# Tuning a minibinder against a sigma-70 domain protein

The target is an RNA polymerase sigma-70 domain-containing protein from Bacillota, possibly just one domain of it. The site is mostly helical, with hydrophobic side chains flanked by charged ones and an acidic loop at one edge.

Target sequence: MKSFPNPLTPSEEKYYIRKYTEGDLEAKHILIERNLRLVAHVIKKYQNSEEDPEDLISIGTIGLIKAVVTFNPDKGNRLAAYASRCIENEILMYLRSKKKAAKEISLYEPIGTDREGNEIKLYDIIETDEEEVAEKNSPKRKYTDTL

Starting 94-residue minibinder: MTMAEFYNEYAEEIKQAKTPVEAFAVLAKKREKKAELRAQSGPSDDEEVRAAKQKVFDAAIDFLLNHDFSKSSQSPELEELAEILYKKLLKELQ

Folding the sequences together gives this model.
């Protein structure tokens, strides 16, 4: 209930990396599985980002898989250090991509209220050519306009 | 069902899960329900939803740190999970 599976020792890591390099796909899976705890450690930093937990978990897992596939043991780094960077980079790329898409969608989201309490949307401001903001060239949704 | 109830149920499912697919792929299968609830509640999470999401984070982290992958590490399952969730995330970004 509180017992942690141990991460790979340096010699276990070296062994499985060698086996994977030789074409053993089971070694690839063991490298991924024994390092899944790294996903947990990295995503803890993003739990206040208002992201859905399942998205962060899947993105982190993809980053780990990419790290195992691309790891070069000759560069002197341990897999855990490399994988942690790959996991975080994958999450950051996802967040940047989502932020870009959200800016396009958020043209219709409220950005504040006027003094009378009416909602103001970024789309309302863009038509005045006030500031360059990401613009989505899509029709306005007929049923999205309120509450 | 509210968004908070949705995530509270997911947290309980993760606590009882025996494999990563049981723990994490369920939301990929319930994607339409999640989208339906999000449309009803809007894009922002209230405090109750945030608390329920925190329970999911806690359960997922505990599962990942304490799960004995040596017994459930029949390999295709983890790659299948990642591919399923990755495809769903790519669709949501389009």
């Amino acid at each position: 209930m509180k017992s942690f599976p141990n991460p790979l020792t340096p010699s276990e890591e070296k062994y499985y990396i060698r086996k994977y390099t030789e074409g053993d796909l089971e070694a690839k899976h063991i490298l991924i599985e024994r390092n899944l705890r790294l996903v947990a450690h990295v995503i803890k930093k993003y739990q206040n980002s208002e992201e859905d937990p399942e998205d962060l978990i899947s993105i982190g897992t993809i980053g780990l898989i990419k790290a195992v596939v691309t790891f070069n043991p000759d560069k002197g780094n341990r897999l855990a250090a490399y994988a942690s960077r790959c996991i975080e980079n994958e999450i950051l790329m996802y967040l940047r991509s989502k932020k870009k898409a959200a800016k396009e969608i958020s043209l219709y989201e409220p950005i504040g209220t006027d003094r009378e309490g009416n909602e103001i949307k970024l789309y309302d401001i863009i038509e005045t050519d006030e500031e360059e903001v990401a613009e989505k060239n899509s029709p306005k949704r007929k049923y999205t306009d309120t509450l | 069902m509210t968004m908070a109830e949705f995530y509270n149920e997911y947290a309980e499912e993760i606590k009882q899960a025996k494999t990563p697919v049981e723990a994490f792929a369920v939301l990929a299968k319930k994607r339409e329900k999640k989208a339906e609830l999000r449309a009803q509640s809007g894009p922002s999470d209230d405090e109750e939803v945030r608390a329920a999401k925190q329970k999911v984070f806690d359960a997922a982290i505990d599962f990942l740190l304490n799960h004995d992958f040596s017994k459930s590490s029949q390999s295709p399952e983890l790659e299948e999970l990642a591919e399923i969730l990755y495809k769903k995330l790519l669709k949501e970004l389009q």

All structures and binding effects here come from computation rather than measurement. Each variant is compared with the working design, the best so far, which is initially the starting sequence. Mutations are always in the binder.

## Phe57→Ile and Leu89→Ile

Due to these mutations, the predicted interaction is undermined. In the working design, Phe57 on the binder's third helix lies against target Ile43, Gln47, Pro53 and Leu56, while Leu89 on the fourth meets target Asp55 and Ile59. The variant has no reliable pose. Isoleucine may be too small to replace the ring, though neither mutation is tested alone.

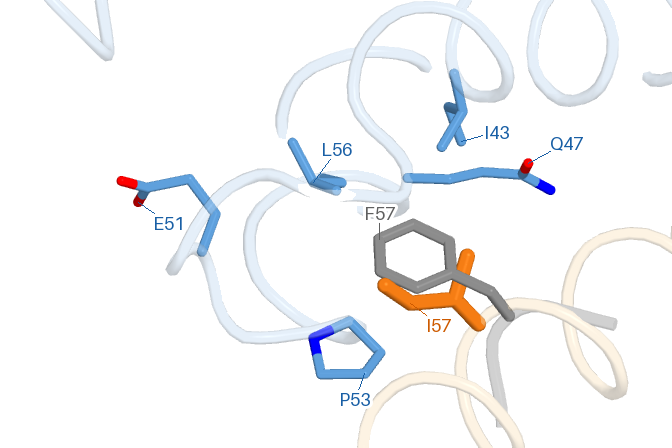
Phe57→Ile near target Ile43, Gln47, Pro53 and Leu56, with the old side chain gray, the new one orange and target residues blue. The close-ups each come from a single predicted structure, whose polar contacts are dashed; the discussion ignores those that don't recur across predictions.

## Asn66→His and Leu85→Ile

Binding-wise, this variant is predicted to be impaired. Binder Asn66 only grazes target Pro5, and Leu85 rests on target Ser58. Histidine adds bulk, while isoleucine branches closer to the backbone and suits a helix less well. With no dependable placement for the variant, either could be responsible.

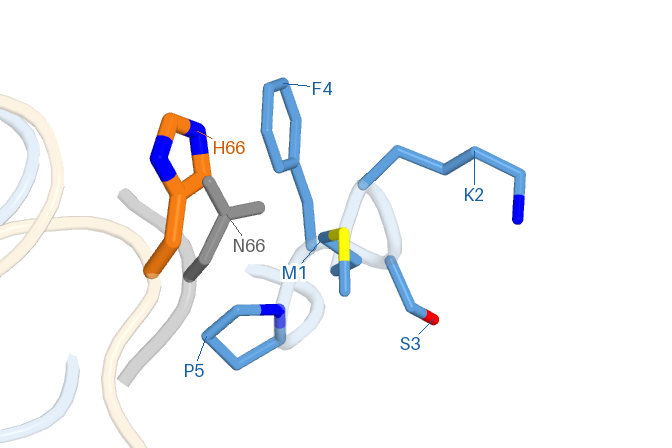
Asn66→His, overlaid on the earlier pose, near target Phe4 and Pro5.

## Lys53→Arg and Ser73→Pro

In this model, these mutations appear to leave the binder worse at binding the target. Binder Lys53 forms a salt bridge with target Asp52 and leans on Pro53; Ser73, in a binder loop, brushes target Glu33. Arginine keeps the charge but changes its geometry, and proline constrains the backbone. Either might explain why no convincing complex emerges.

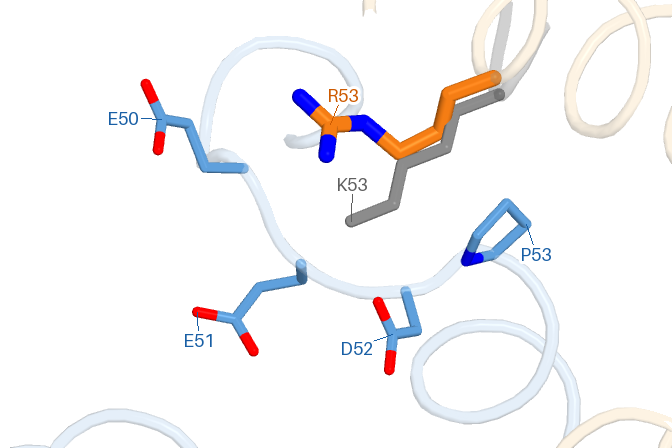
Lys53→Arg, overlaid on the earlier pose, beside target Glu50, Glu51, Asp52 and Pro53.

## Phe24→Val and Lys53→Asn

Predicted engagement of the target wanes in this variant. Valine has much less reach than Phe24, which extends from the binder's second helix to target Ile57, and asparagine cannot make a salt bridge with target Asp52. The pose becomes uncertain. Both replacements of Lys53 have now fared poorly, but each alongside another mutation.

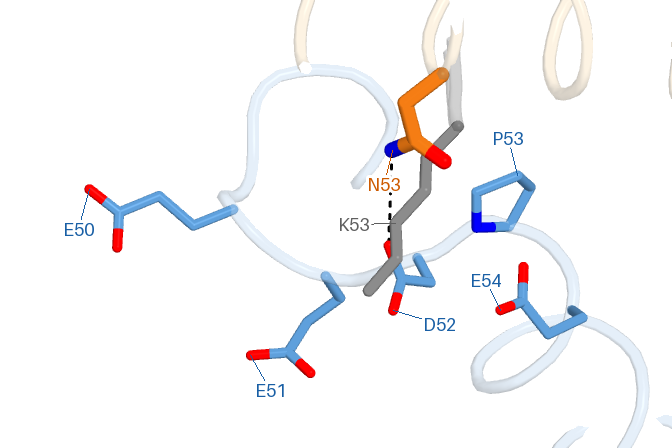
Lys53→Asn beside target Asp52, Pro53 and the surrounding glutamates.

## Asp45→Glu and Val56→Ile

Set against the working design, this pair is predicted to underperform. Binder Asp45 sits in a loop near target Glu50, and glutamate preserves that meeting of like charges. Isoleucine enlarges binder Val56 where it touches target Pro53. Repulsion or crowding is plausible, but the variant is not placed firmly enough to tell.

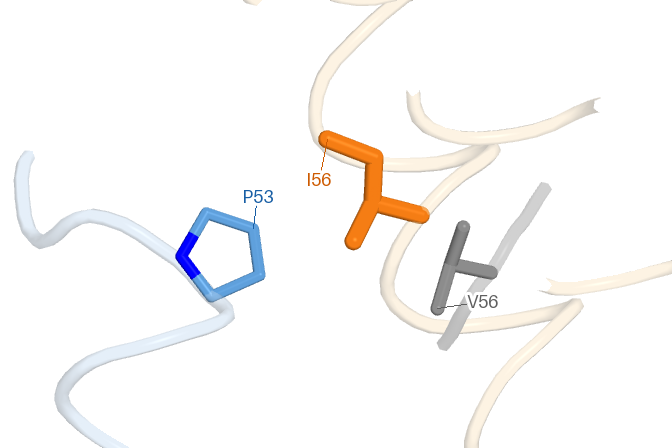
Val56→Ile next to target Pro53.

## Phe24→Ile and Leu85→Glu

With these mutations, the modelled interaction is weakened. The binder again loses the ring that covers target Ile57, and a carboxylate replaces the leucine against target Ser58. No trustworthy pose remains. I suspect position 24 needs a large side chain, although burying a charge at 85 could be costly in itself.

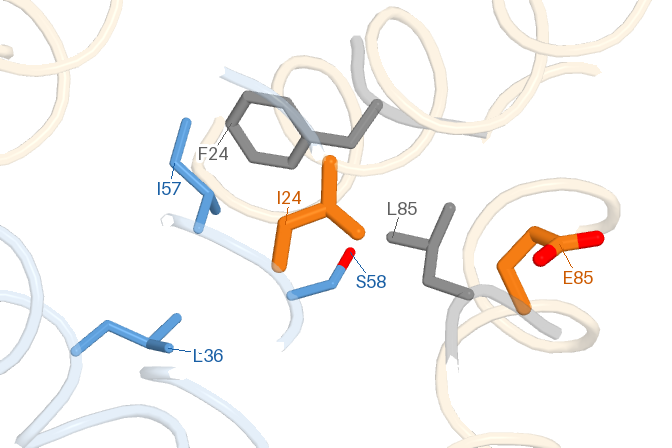
Phe24→Ile and Leu85→Glu with target Leu36, Ile57 and Ser58.

## Asp62→Lys and Ser73→Lys

In terms of binding, this variant is expected to be poorer. Binder Asp62 has no persistent partner on the target, and Ser73 only skims target Glu33. A lysine near that glutamate looks attractive, yet the variant finds no clear binding position. The original contacts do not explain the loss.

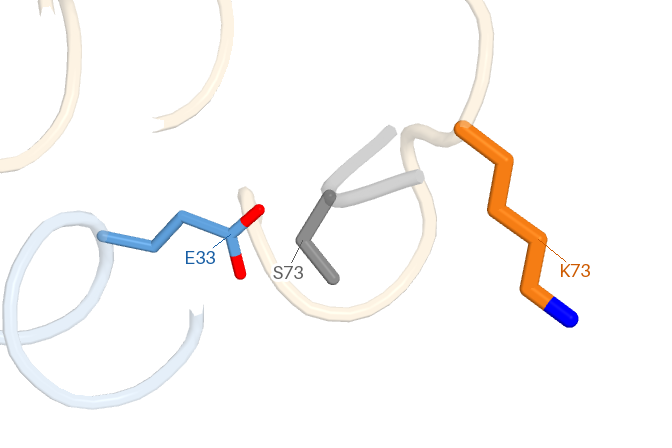
Ser73→Lys, overlaid on the earlier pose, near target Glu33.

## Asp45→Glu and Leu64→Val

The model suggests that this pair makes a worse binder. Position 45 stays acidic, as it was near target Glu50, while valine shortens binder Leu64, which sits on target Ala40. The complex is poorly defined. Valine may leave a gap over so small a partner, but Asp45→Glu, shared with an earlier unfavorable variant, is also suspect.

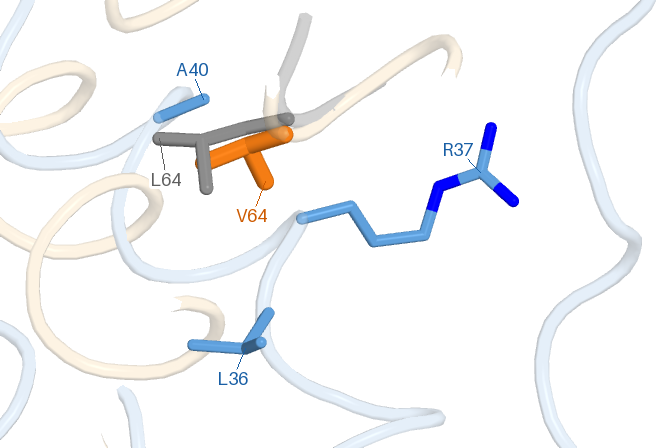
Leu64→Val, overlaid on the earlier pose, facing target Leu36, Arg37 and Ala40.

## Ile61→Val and Leu89→Ile

Predicted engagement persists essentially unchanged, and the pair is not carried forward. Binder residue 61 trades target Ala40 for Ile43 while keeping Lys44, and residue 89 moves from target Asp55 and Ile59 to Ser58 and Ile62.

Elsewhere, binder Tyr7 gains packing and a hydrogen bond with target Glu54, and Phe24 reaches target Leu36. Binder Phe57 leaves target Leu56, Ser75 leaves target His29, and Glu79 loses its salt bridge to target Lys28. Gains and losses seem to cancel. Since Leu89→Ile is tolerated here, Phe57→Ile becomes the likelier culprit in the first variant.

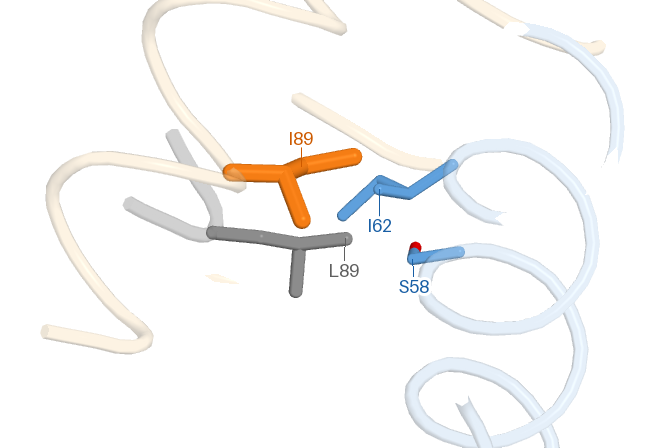
Leu89→Ile by target Ser58 and Ile62, with the old binder overlaid on the new pose.

## Leu78→Val and Glu92→Asp

This pair is predicted to roughly match the working design, which stays as it is. On the binder's fourth helix, residue 78 shifts from target Glu33 and Leu36 to His29 and Ile32. Asp92 has no lasting target contact, whereas Glu92 lay close to the like-charged target Asp55. Any relief of repulsion brings no net gain.

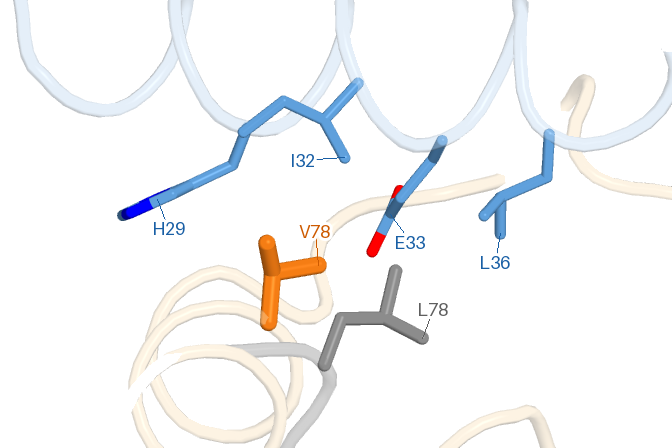
Leu78→Val among target His29, Ile32, Glu33 and Leu36.

## Ile61→Val and Tyr86→Lys

Owing to these mutations, the computed interaction suffers. Binder Ile61 normally meets target Ala40 and Lys44, and Tyr86 covers target Ile62; the variant cannot be positioned with confidence. Valine at 61 was tolerated earlier, so suspicion falls on exchanging an aromatic ring for a charged, flexible chain beside a hydrophobic partner.

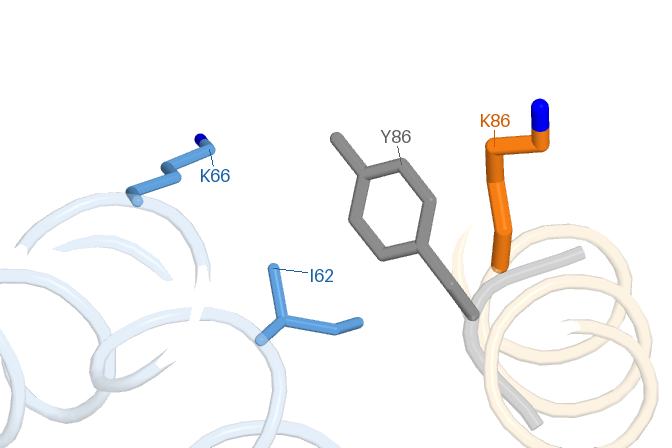
Tyr86→Lys, overlaid on the earlier pose, near target Ile62 and Lys66.

## Arg38→Lys and Glu92→Met

For binding, this variant is modelled as a step down. Binder Arg38 forms a salt bridge with target Asp52, which lysine could in principle keep, and methionine removes the negative charge near target Asp55. Both look reasonable, yet no reliable pose results, and the contacts offer no clear reason.

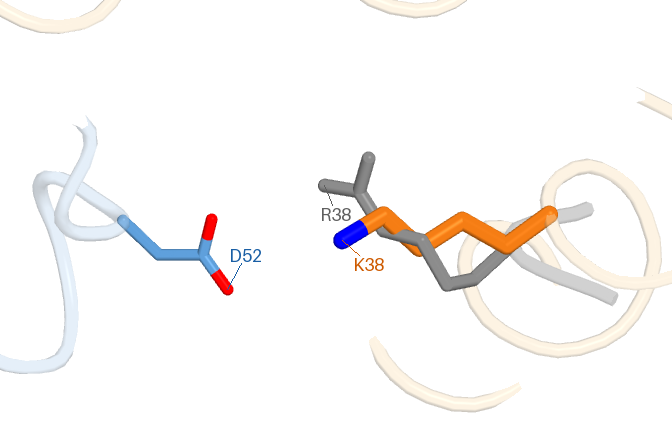
Arg38→Lys, overlaid on the earlier pose, near target Asp52.

## Lys34→Phe and Ile61→Leu

In the model, these mutations appear to reduce binding. Binder Lys34 lies against target Asp52 and Glu54 and pairs with their charges, which phenylalanine cannot do. Leucine also reshapes the contact with target Ala40 and Lys44. The variant's placement is uncertain; the missing positive charge is my leading explanation, though it is not isolated.

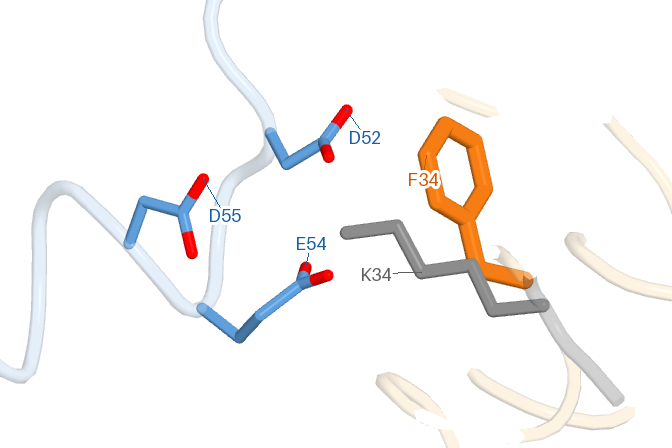
Lys34→Phe, overlaid on the earlier pose, facing target Asp52, Glu54 and Asp55.

## Ala28→Leu and Phe69→Tyr

Predicted engagement of the target intensifies greatly, and this variant becomes the working design. Binder residue 28 makes no sustained target contact as either alanine or leucine. In the binder loop, Tyr69 lies on target Glu33 and Leu36 just as phenylalanine did. Binder Arg38 even loses its salt bridge to target Asp52, so that pairing seems dispensable.

These contacts do not account for the gain. Leucine might stabilize the binder's own fold, and tyrosine's hydroxyl might suit a partly polar edge, but their contributions cannot be separated.

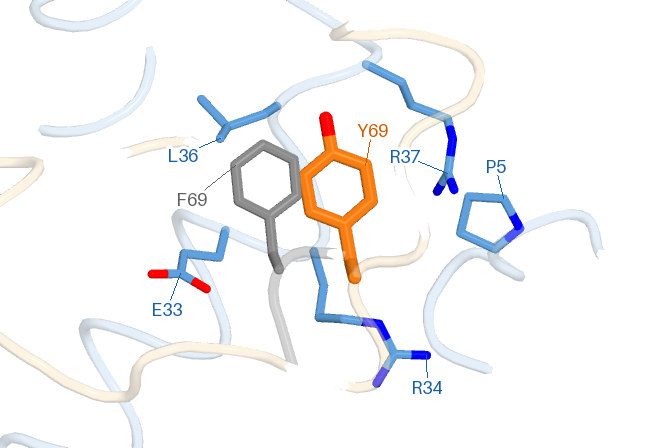
Phe69→Tyr among target Pro5, Glu33, Leu36 and Arg37.

## Leu27→Phe and Pro76→Gly

Against the new working design, this pair is predicted to perform better, and both mutations are carried forward. Binder Leu27 by now touches target Glu54 and Ile57, and phenylalanine keeps those partners with a broader surface. In the fourth helix, Pro76 rests on target His29, whereas Gly76 makes a backbone hydrogen bond to it.

Binder Leu64 also gains contact with target Leu36 and Ile57, and Glu79 gains a hydrogen bond to His29. Removing the proline ring frees a backbone NH and may let the helix settle closer, although the phenylalanine could matter just as much.

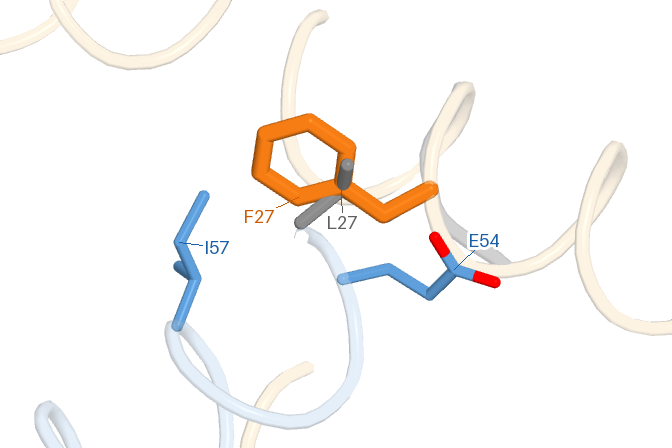
Leu27→Phe against target Glu54 and Ile57.

## Phe27→Tyr and Tyr69→Asn

Due to these mutations, the predicted interaction is severely undermined, and neither is kept. Binder Tyr27 loses target Ile57 and scarcely reaches Glu54. Asn69 only grazes target Pro5 and Glu33, where tyrosine lay against both and against Leu36.

Binder Leu64, Leu65 and Glu79 also lose packing with target Ile57, Arg37 and Ile32, respectively, and a new salt bridge from binder Arg50 to target Glu50 does not compensate. Probably the hydroxyl fits poorly at 27, asparagine is too small and polar at 69, or both.

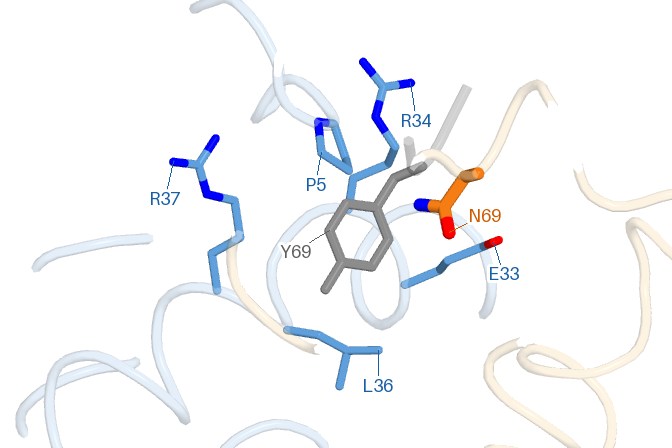
Tyr69→Asn among target Pro5, Glu33, Leu36 and Arg37.

## What the target wants

The best design combines Leu27→Phe, Ala28→Leu, Phe69→Tyr and Pro76→Gly. It is predicted to bind far better than the start, with a confidently modelled interface.

Final sequence: MTMAEFYNEYAEEIKQAKTPVEAFAVFLKKREKKAELRAQSGPSDDEEVRAAKQKVFDAAIDFLLNHDYSKSSQSGELEELAEILYKKLLKELQ

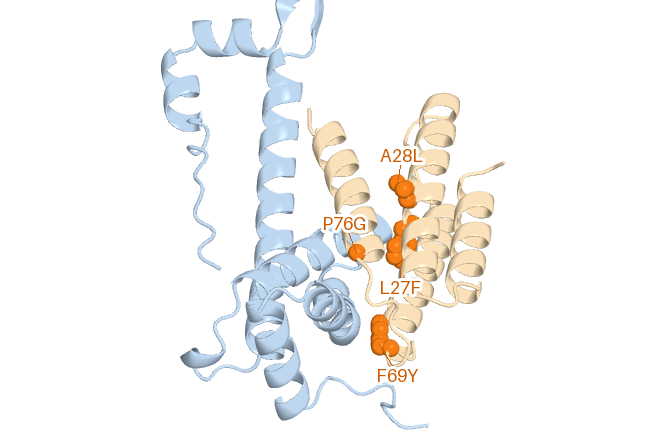
The final complex, with the target pale blue, the binder pale orange and side chains that differ from the start as orange spheres.

The predictions favor a broad hydrophobic face. Binder Phe24, Phe27 and Leu64 gather around target Ile57, Phe57 covers target Pro53 and Leu56, Tyr69 lies on target Leu36, and Tyr86 meets target Ile59 and Ile62. Aliphatic residues at binder positions 61, 78 and 89 extend this face and tolerate modest reshaping.

At the acidic edge, the predictions favor positive charge, with binder Lys34 and Lys53 pairing with target Asp52, Lys34 with Glu54, and Arg31 with Asp55. Near target His29, they favor Gly76 with its backbone hydrogen bond, supported by Glu79. Leu28 accompanies the large gain without an evident interface role.

The changes to avoid, on these predictions, are shrinking the aromatic residues, making the hydrophobic contacts more polar and removing the lysines facing the acidic loop. Because mutations came in pairs, each single-position preference remains an inference.